A glutamate on one of the helices of a Flavobacterium lipoprotein is the most distinctive residue of the site studied here, an acidic side chain set beside a tyrosine and an isoleucine. The binder is a nanobody (VHH). Every structure is a model, and whether a swap strengthens, weakens or preserves binding is decided by computation rather than measurement.

Target: MIDKIKTLINCVLLITLFSSCNNGILQDSEIKEAKVIIVKSGDKNLYASLCIYYYEKGEYESTLPYSLVMAYKYNDRDAYYNIYRTMIQINNGGEFNYETIKKLDKTSKEFALQNLIKSANLGCNSAKNELEKYHLEGTLKK

Starting nanobody: DVQLQASGGGSVQAGGSLRLSCVASQNISRFRSMGWYRQVPGSQRERVALIVKDIIFYAGSVEGRFTISRDNAKNSIYLQMNNLKPEDSAVYYCRAYAKETYWGQGTQVTVSS

The two are predicted to dock like this:
Amino acid sequence: MIDKIKTLINCVLLITLFSSCNNGILQDSEIKEAKVIIVKSGDKNLYASLCIYYYEKGEYESTLPYSLVMAYKYNDRDAYYNIYRTMIQINNGGEFNYETIKKLDKTSKEFALQNLIKSANLGCNSAKNELEKYHLEGTLKK
Amino acid sequence: DVQLQASGGGSVQAGGSLRLSCVASQNISRFRSMGWYRQVPGSQRERVALIVKDIIFYAGSVEGRFTISRDNAKNSIYLQMNNLKPEDSAVYYCRAYAKETYWGQGTQVTVSS
Repeated sequence: MIDKIKTLINCVLLITLFSSCNNGILQDSEIKEAKVIIVKSGDKNLYASLCIYYYEKGEYESTLPYSLVMAYKYNDRDAYYNIYRTMIQINNGGEFNYETIKKLDKTSKEFALQNLIKSANLGCNSAKNELEKYHLEGTLKK
Repeated sequence: DVQLQASGGGSVQAGGSLRLSCVASQNISRFRSMGWYRQVPGSQRERVALIVKDIIFYAGSVEGRFTISRDNAKNSIYLQMNNLKPEDSAVYYCRAYAKETYWGQGTQVTVSS
């Protein structure tokens, strides 16, 4: 009986979470379950909503585990760009400025640019525009 | 008190363009994010385009057709809507966020076949 009640409660919570995700504004109480769904399914819209939730709170680095999952497990175009952006922001007090790349050590710089290039090759316009600032747009695949 | 005044809606044939404007009663630099949501009767509001600081999000259905922009001097954000489709018909709402959410009254966009 208790297990059936827990199952019904979980189903109701999932239905409620999906309803909230339709408008793209996640509430604090929905974050834990949103993370589970993102990791298990690679839901792009829910991932975007989680990023917005953290960005509105100024917590850019909190998105990074989910960006890594979305990029490397689900090949999400925008997640590769978000990894690059997050690495820049973390090393610049939260501000996004491409010149910050100079502050990164060699390994971190290569990883950041690898993600940027991957995102651009998958068609991300923000990533393509960012590569122009490094004069690397000529390295893109067709 | 924060007031958001949305305008620029109207009727247009498919393939046409419209430009929405949202003017805030306060300096928009105070808002962490601003953007556009839309609602069809009987459905929940859905995100169309949002600026969070310098990060822009678009719904997949509008990417490449819609462009959000911000003009701090005019306390305004804009939504340029190109290549409009009948499924873009909705009431468009301006949203601003700074610790809490503020909504405009909305402006109707109608796209006919």

Residues are numbered sequentially along each chain, not by an antibody scheme. The glutamate is target E56, and at the start it meets binder R32 and S33 in CDR1, V52 in CDR2, and R95 and Y97 in CDR3. Binder L50, I55 and F57 in CDR2 cover neighboring helical surface, while framework Y37 and W103 lie against the target's loop residue I25. Each mutant is built from, and compared with, the best design so far, called the incumbent.

## Mutant 1: R32Q, S33R, Y97E

Between the incumbent and the mutant carrying R32Q, S33R and Y97E, the better predicted binder is the incumbent, by far. All three original residues touch target E56. S33 also hydrogen-bonds to it, and R32 to the backbone of target Y55. The mutant has no reliable placement, so its contacts are unknown, but crowding at 33 and a new negative charge near E56 are plausible causes.

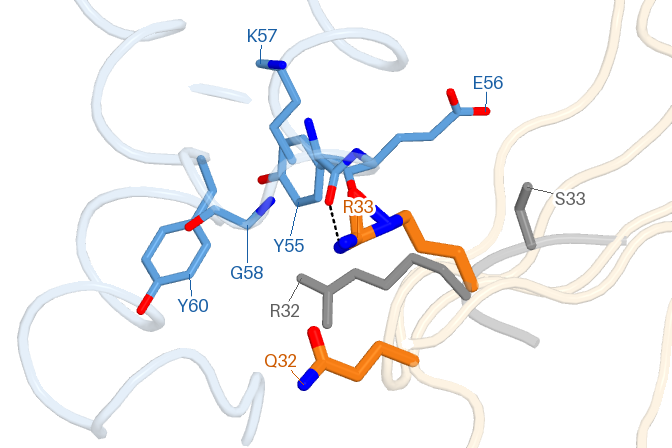
S33R and R32Q near target Y55, E56 and K57, with old side chains in gray, new ones in orange and target residues in blue. Each close-up shows one of several predicted models, with close polar atoms joined by dashes; the text counts only contacts that most of the models share.

## Mutant 2: S33N, L50V, R95Y

With S33N, L50V and R95Y, predicted binding falls sharply. N33 keeps the hydrogen bond to target E56, but the shorter V50 no longer holds against target I52. Y95 still touches target I25, while offering E56 only a hydrogen bond in place of a salt bridge. Binder R32 gains a bond to the E56 backbone, but R47 loses its bond to target G24, and K53 its salt bridge with target E95.

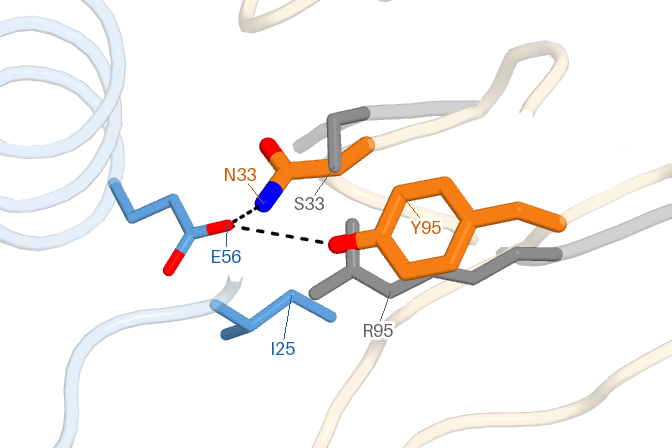
R95Y and S33N beside target I25 and E56.

## Mutant 3: R32G, S33H

Modeling suggests that R32G and S33H greatly loosen binding. Glycine removes the side chain that lay along target E56, and histidine puts a ring where a small hydroxyl bonded to it. The complex cannot be modeled with confidence, and either swap could be responsible.

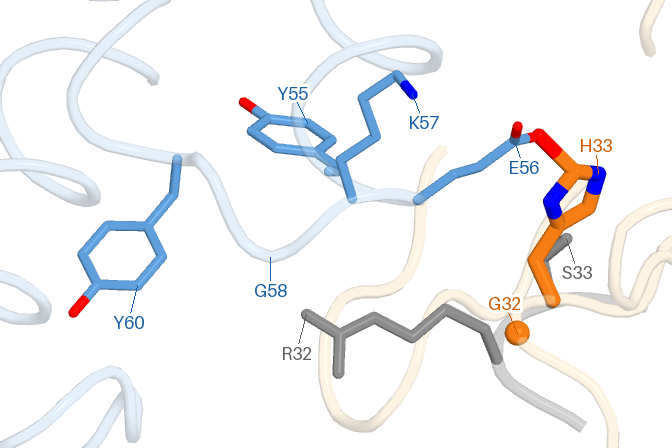
R32G and S33H near target Y55, E56 and K57.

## Mutant 4: R32L, S33Y, I55D

Against the target, R32L, S33Y and I55D make for a much worse predicted binder. Besides altering both CDR1 contacts with target E56, the mutant substitutes a short acid for the isoleucine resting on target Y55 and R85. Aspartate might in principle pair with R85, but no dependable binding arrangement emerges.

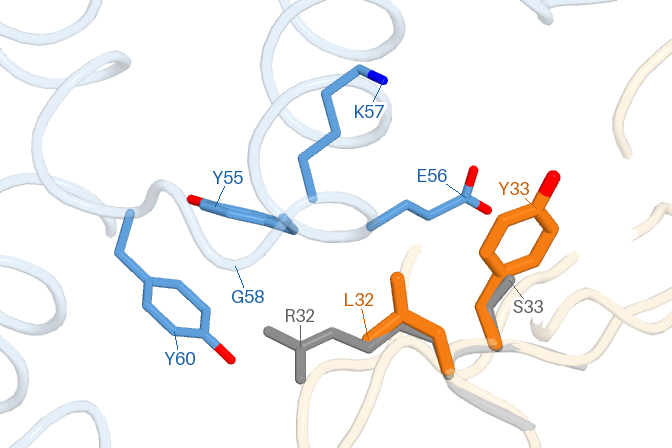
R32L and S33Y, with the mutant laid onto the incumbent's pose, near target Y55 and E56.

## Mutant 5: R32K, S33I, Y97P

Relative to the incumbent, R32K, S33I and Y97P are likely to be highly detrimental to binding. Lysine preserves the charge at 32, but isoleucine cannot repeat the serine's side-chain hydrogen bond to target E56, and proline removes a ring from that contact while constraining the CDR3 backbone. The mutant's position on the target is left uncertain.

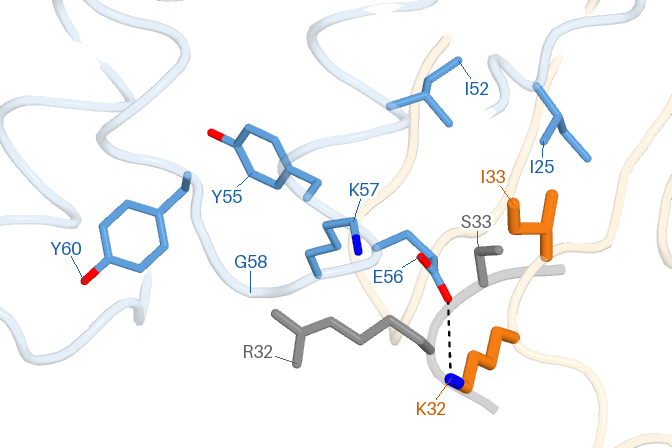
R32K and S33I near target I52, Y55 and E56.

## Mutant 6: R32T, S33Y

Set beside the R32T, S33Y mutant, the incumbent is predicted to bind far better. Tyrosine retains a hydroxyl but carries it much farther out than the serine that bonds to target E56. Again no credible complex forms in the model. Every such mutant so far has a bulky residue at 33, which suggests limited room there, although each also changes position 32.

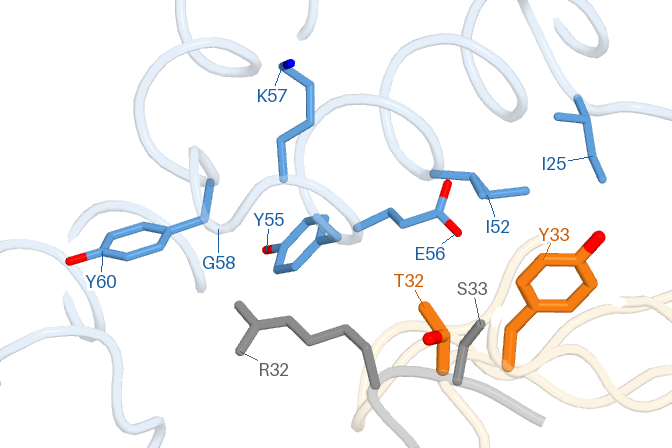
R32T and S33Y near target I52, Y55 and E56.

## Mutant 7: R32N, L50K

Computed binding drops steeply with R32N and L50K. N32 bonds to the backbone of target E56 instead of Y55. K50 stays against target I52 and adds a salt bridge to E56. Meanwhile binder R47 loses its hydrogen bonds to target G24 and S49, and K53 parts from target E95. An attractive new ion pair may therefore be outweighed by disturbance elsewhere.

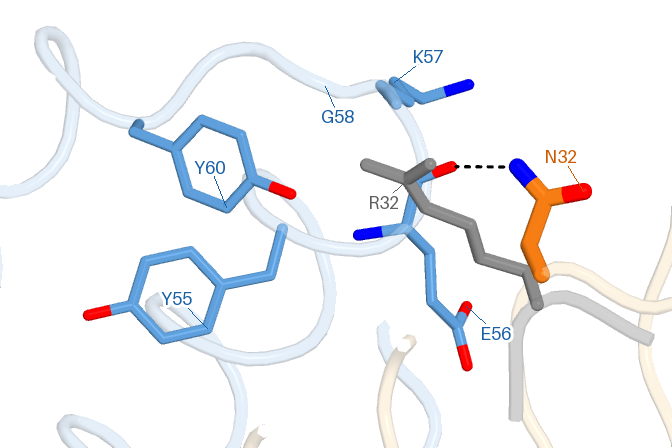
R32N near target Y55, E56 and K57.

## Mutant 8: V52I, I55L, A98S

The modeled complex suggests that V52I, I55L and A98S leave binding about the same. The binder's new I52 keeps valine's contacts with target Y55 and E56 and also reaches the target's own I52. L55 rests on target Y55 and R85 as isoleucine did, and CDR3 position 98 stays out of contact. Binder F57 slips off target C51. These conservative hydrophobic exchanges appear tolerated, and the incumbent stays.

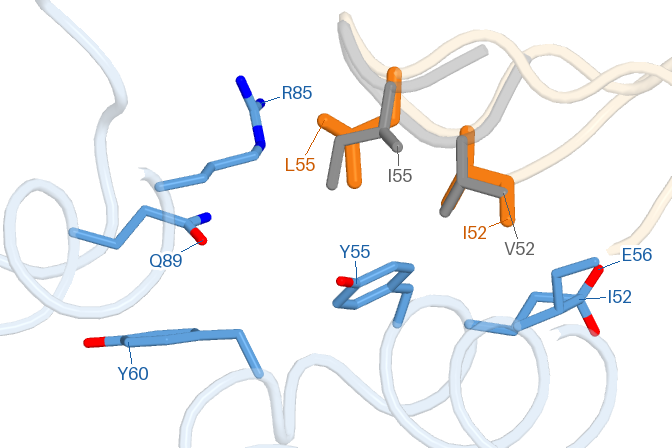
V52I and I55L beside target I52, Y55, E56 and R85.

## Mutant 9: L50G, F57L, Y97D

L50G, F57L and Y97D yield what is expected to be a far poorer binder. The first two swaps strip nonpolar bulk from the cover over target C51, I52 and Y55, and the third places an acid at a position touching target E56. Lost packing and repulsion are both possible explanations, but there is no trustworthy model to separate them.

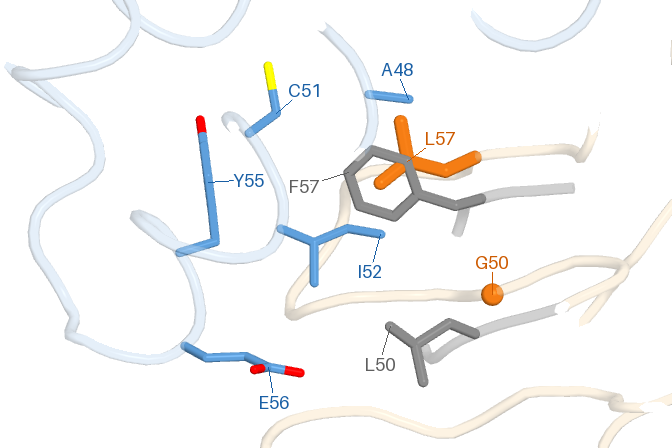
F57L and L50G near target C51, I52 and Y55.

## Mutant 10: A98G, T101V

The swaps A98G and T101V are likely detrimental to binding. Neither CDR3 position makes steady contact with the target, before or after. Yet binder R32 loses its hold on target Y55 and E56, and K53 its salt bridge with target E95. The effect is presumably indirect, perhaps through a change in loop shape or flexibility.

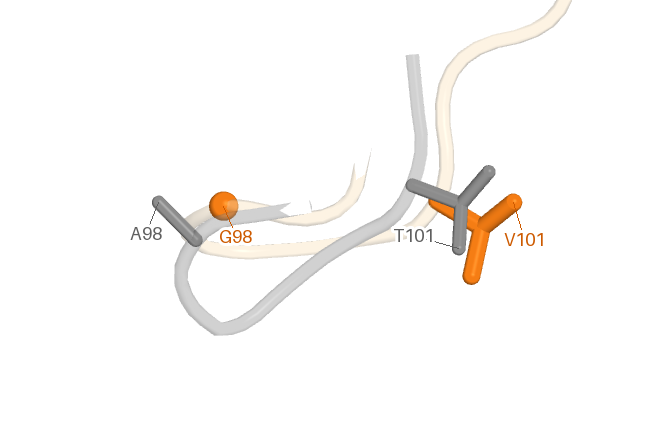
A98G and T101V, with no target residue close enough to be drawn.

## Mutant 11: S33K, K53T, Y97F

Of the incumbent and the S33K, K53T, Y97F mutant, the incumbent is the far stronger binder in the predictions. Threonine cannot maintain the CDR2 salt bridge with target E95, and phenylalanine drops the hydroxyl from a ring touching target E56. Lysine at 33 complements E56 in charge but may be too long. The docking becomes unreliable, this time with R32 intact, adding to the suspicion about bulk at 33.

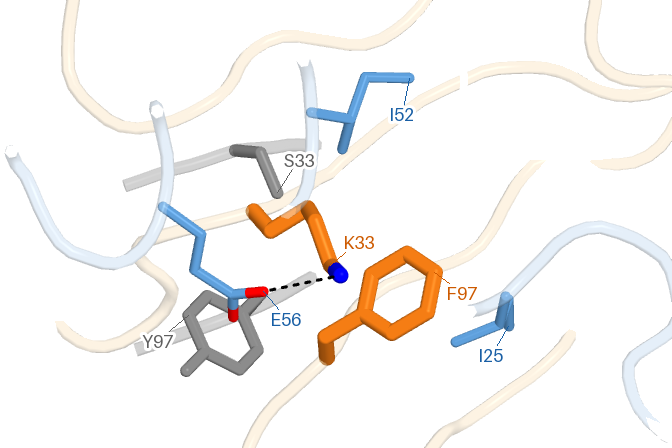
S33K and Y97F near target I25, I52 and E56.

## Mutant 12: I55F, R95K, Y97K

Under I55F, R95K and Y97K, predicted binding goes down. F55 still lies against target Y55 and R85, and K97 against E56. K95 keeps the salt bridge to E56 but gives up contact with target I25, and binder R32 loses its bond to the Y55 backbone. Positive charge may now be crowded around E56, although no single swap can be blamed.

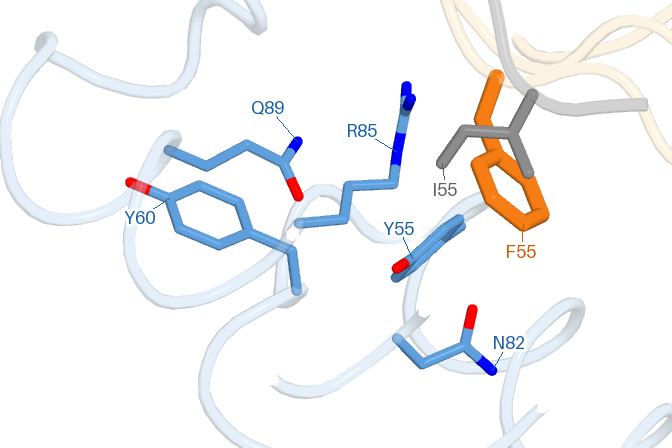
I55F beside target Y55, N82 and R85.

## Mutant 13: R32L, Y97K

The model indicates that R32L and Y97K tighten binding. Both new side chains lie against target E56, although leucine forfeits the bond to the Y55 backbone and binder V52 loses touch with E56. In the framework, E46 and R47 now meet target N23, with R47 hydrogen-bonding there instead of to G24.

Both swaps appeared earlier in weaker mutants, so their companions evidently matter. Together they move a positive charge from CDR1 to CDR3, which may suit E56 better than simply adding one. This mutant becomes the incumbent.

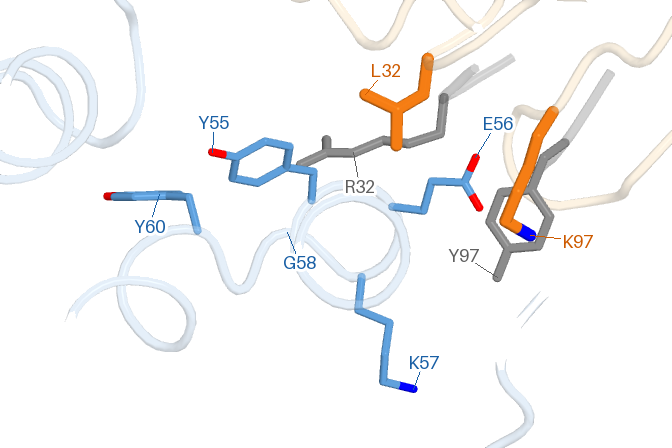
R32L and Y97K near target Y55, E56 and K57.

## Mutant 14: L32H, I55R, R95I

Against the target, L32H, I55R and R95I make for a better predicted binder. H32 stays against target E56. R55 keeps the packing against target Y55 and R85 and adds hydrogen bonds to Y55 and N82. Arginine's long stem and polar tip plausibly allow both, despite the like charge of R85 nearby. I95 abandons the salt bridge to E56 and only grazes target I25.

The nanobody also shifts: framework R45 engages target N23 as E46 and the R47 hydrogen bonds release it, and V52 regains E56. Credit cannot be divided among the swaps, and all three are carried forward.

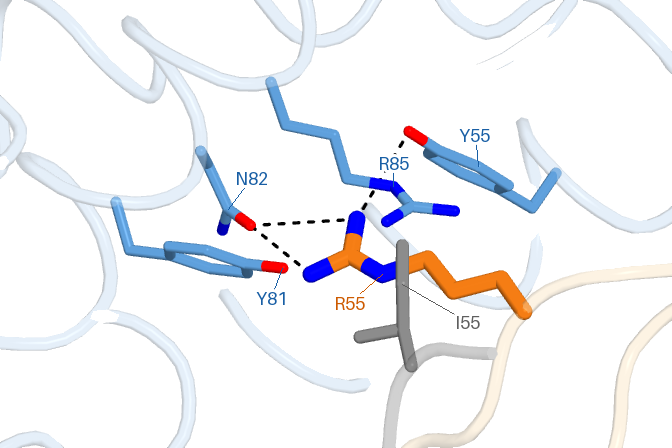
I55R beside target Y55, Y81, N82 and R85.

## Mutant 15: S33T, R55P, I95L

Compared with the incumbent, S33T, R55P and I95L are likely very harmful to binding. T33 preserves the hydrogen bond to target E56, but P55 merely touches target Y55, losing the arginine's hydrogen bonds and its reach to R85. L95 makes no lasting contact. Binder Y37, R45 and L50 also lose their packing against target I25, N23 and I52, respectively. A new bond from framework E63 to target S126 apparently cannot compensate.

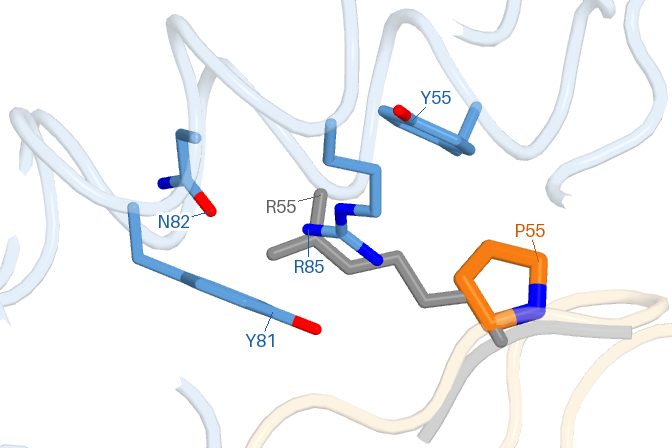
R55P near target Y55, N82 and R85.

## Mutant 16: S33G, L50S, F57W

Between the incumbent and the S33G, L50S, F57W mutant, neither is clearly the better predicted binder. G33 loses the hydrogen bond to target E56 and hardly reaches it, while S50 still meets target I52. The larger W57 covers target C51, I52 and Y55 and extends to A48. Binder Y37 and R47 gain bonds to the backbones of target G24 and N45, while E63 leaves target N125. Gains and losses may cancel, and the incumbent stays.

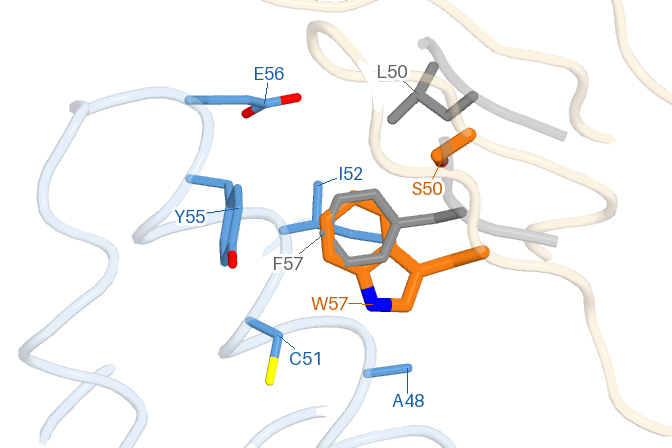
F57W and L50S beside target A48, C51, I52 and Y55.

## What the target wants

The best design overall is mutant 14, which differs from the start by R32H, I55R, R95I and Y97K and has a confidently modeled interface.

Final nanobody: DVQLQASGGGSVQAGGSLRLSCVASQNISRFHSMGWYRQVPGSQRERVALIVKDRIFYAGSVEGRFTISRDNAKNSIYLQMNNLKPEDSAVYYCIAKAKETYWGQGTQVTVSS

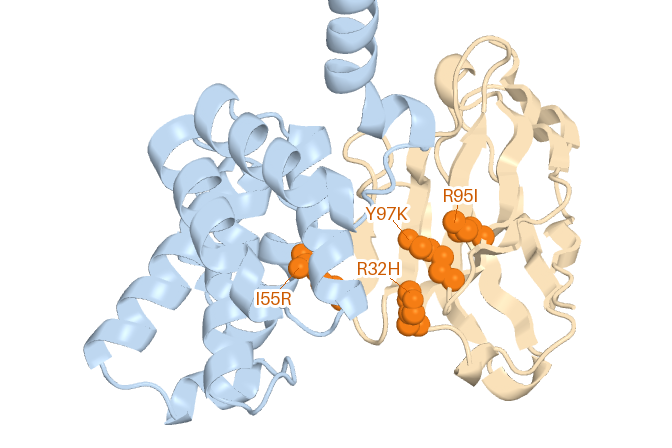
The whole final complex, with the target in pale blue, the binder in pale orange and side chains that differ from the start as orange spheres.

Around target E56, the predictions favor a small residue at binder position 33, leucine or histidine at 32, and lysine at 97, which forms a salt bridge with E56 in the final model. Arginine is dispensable at both 32 and 95.

Over target C51, I52 and Y55, they favor aliphatic residues at binder 50 and 52 and an aromatic at 57, although serine at 50 is tolerated in a mutant with tryptophan at 57. At binder 55 they favor a long side chain able to pack and hydrogen-bond, as arginine does with target Y55 and N82. The framework completes the interface: Y37 lies against target I25, Q44 and R45 meet target S20 and N23, R47 rests on target I52, and E63 pairs with target R77.

The predictions disfavor mutants with bulk at 33, an acid or proline at 55 or 97, or glycine at 50, and warn that CDR3 swaps away from the target can still do harm. Because every mutant combines swaps, these preferences are inferences from combinations.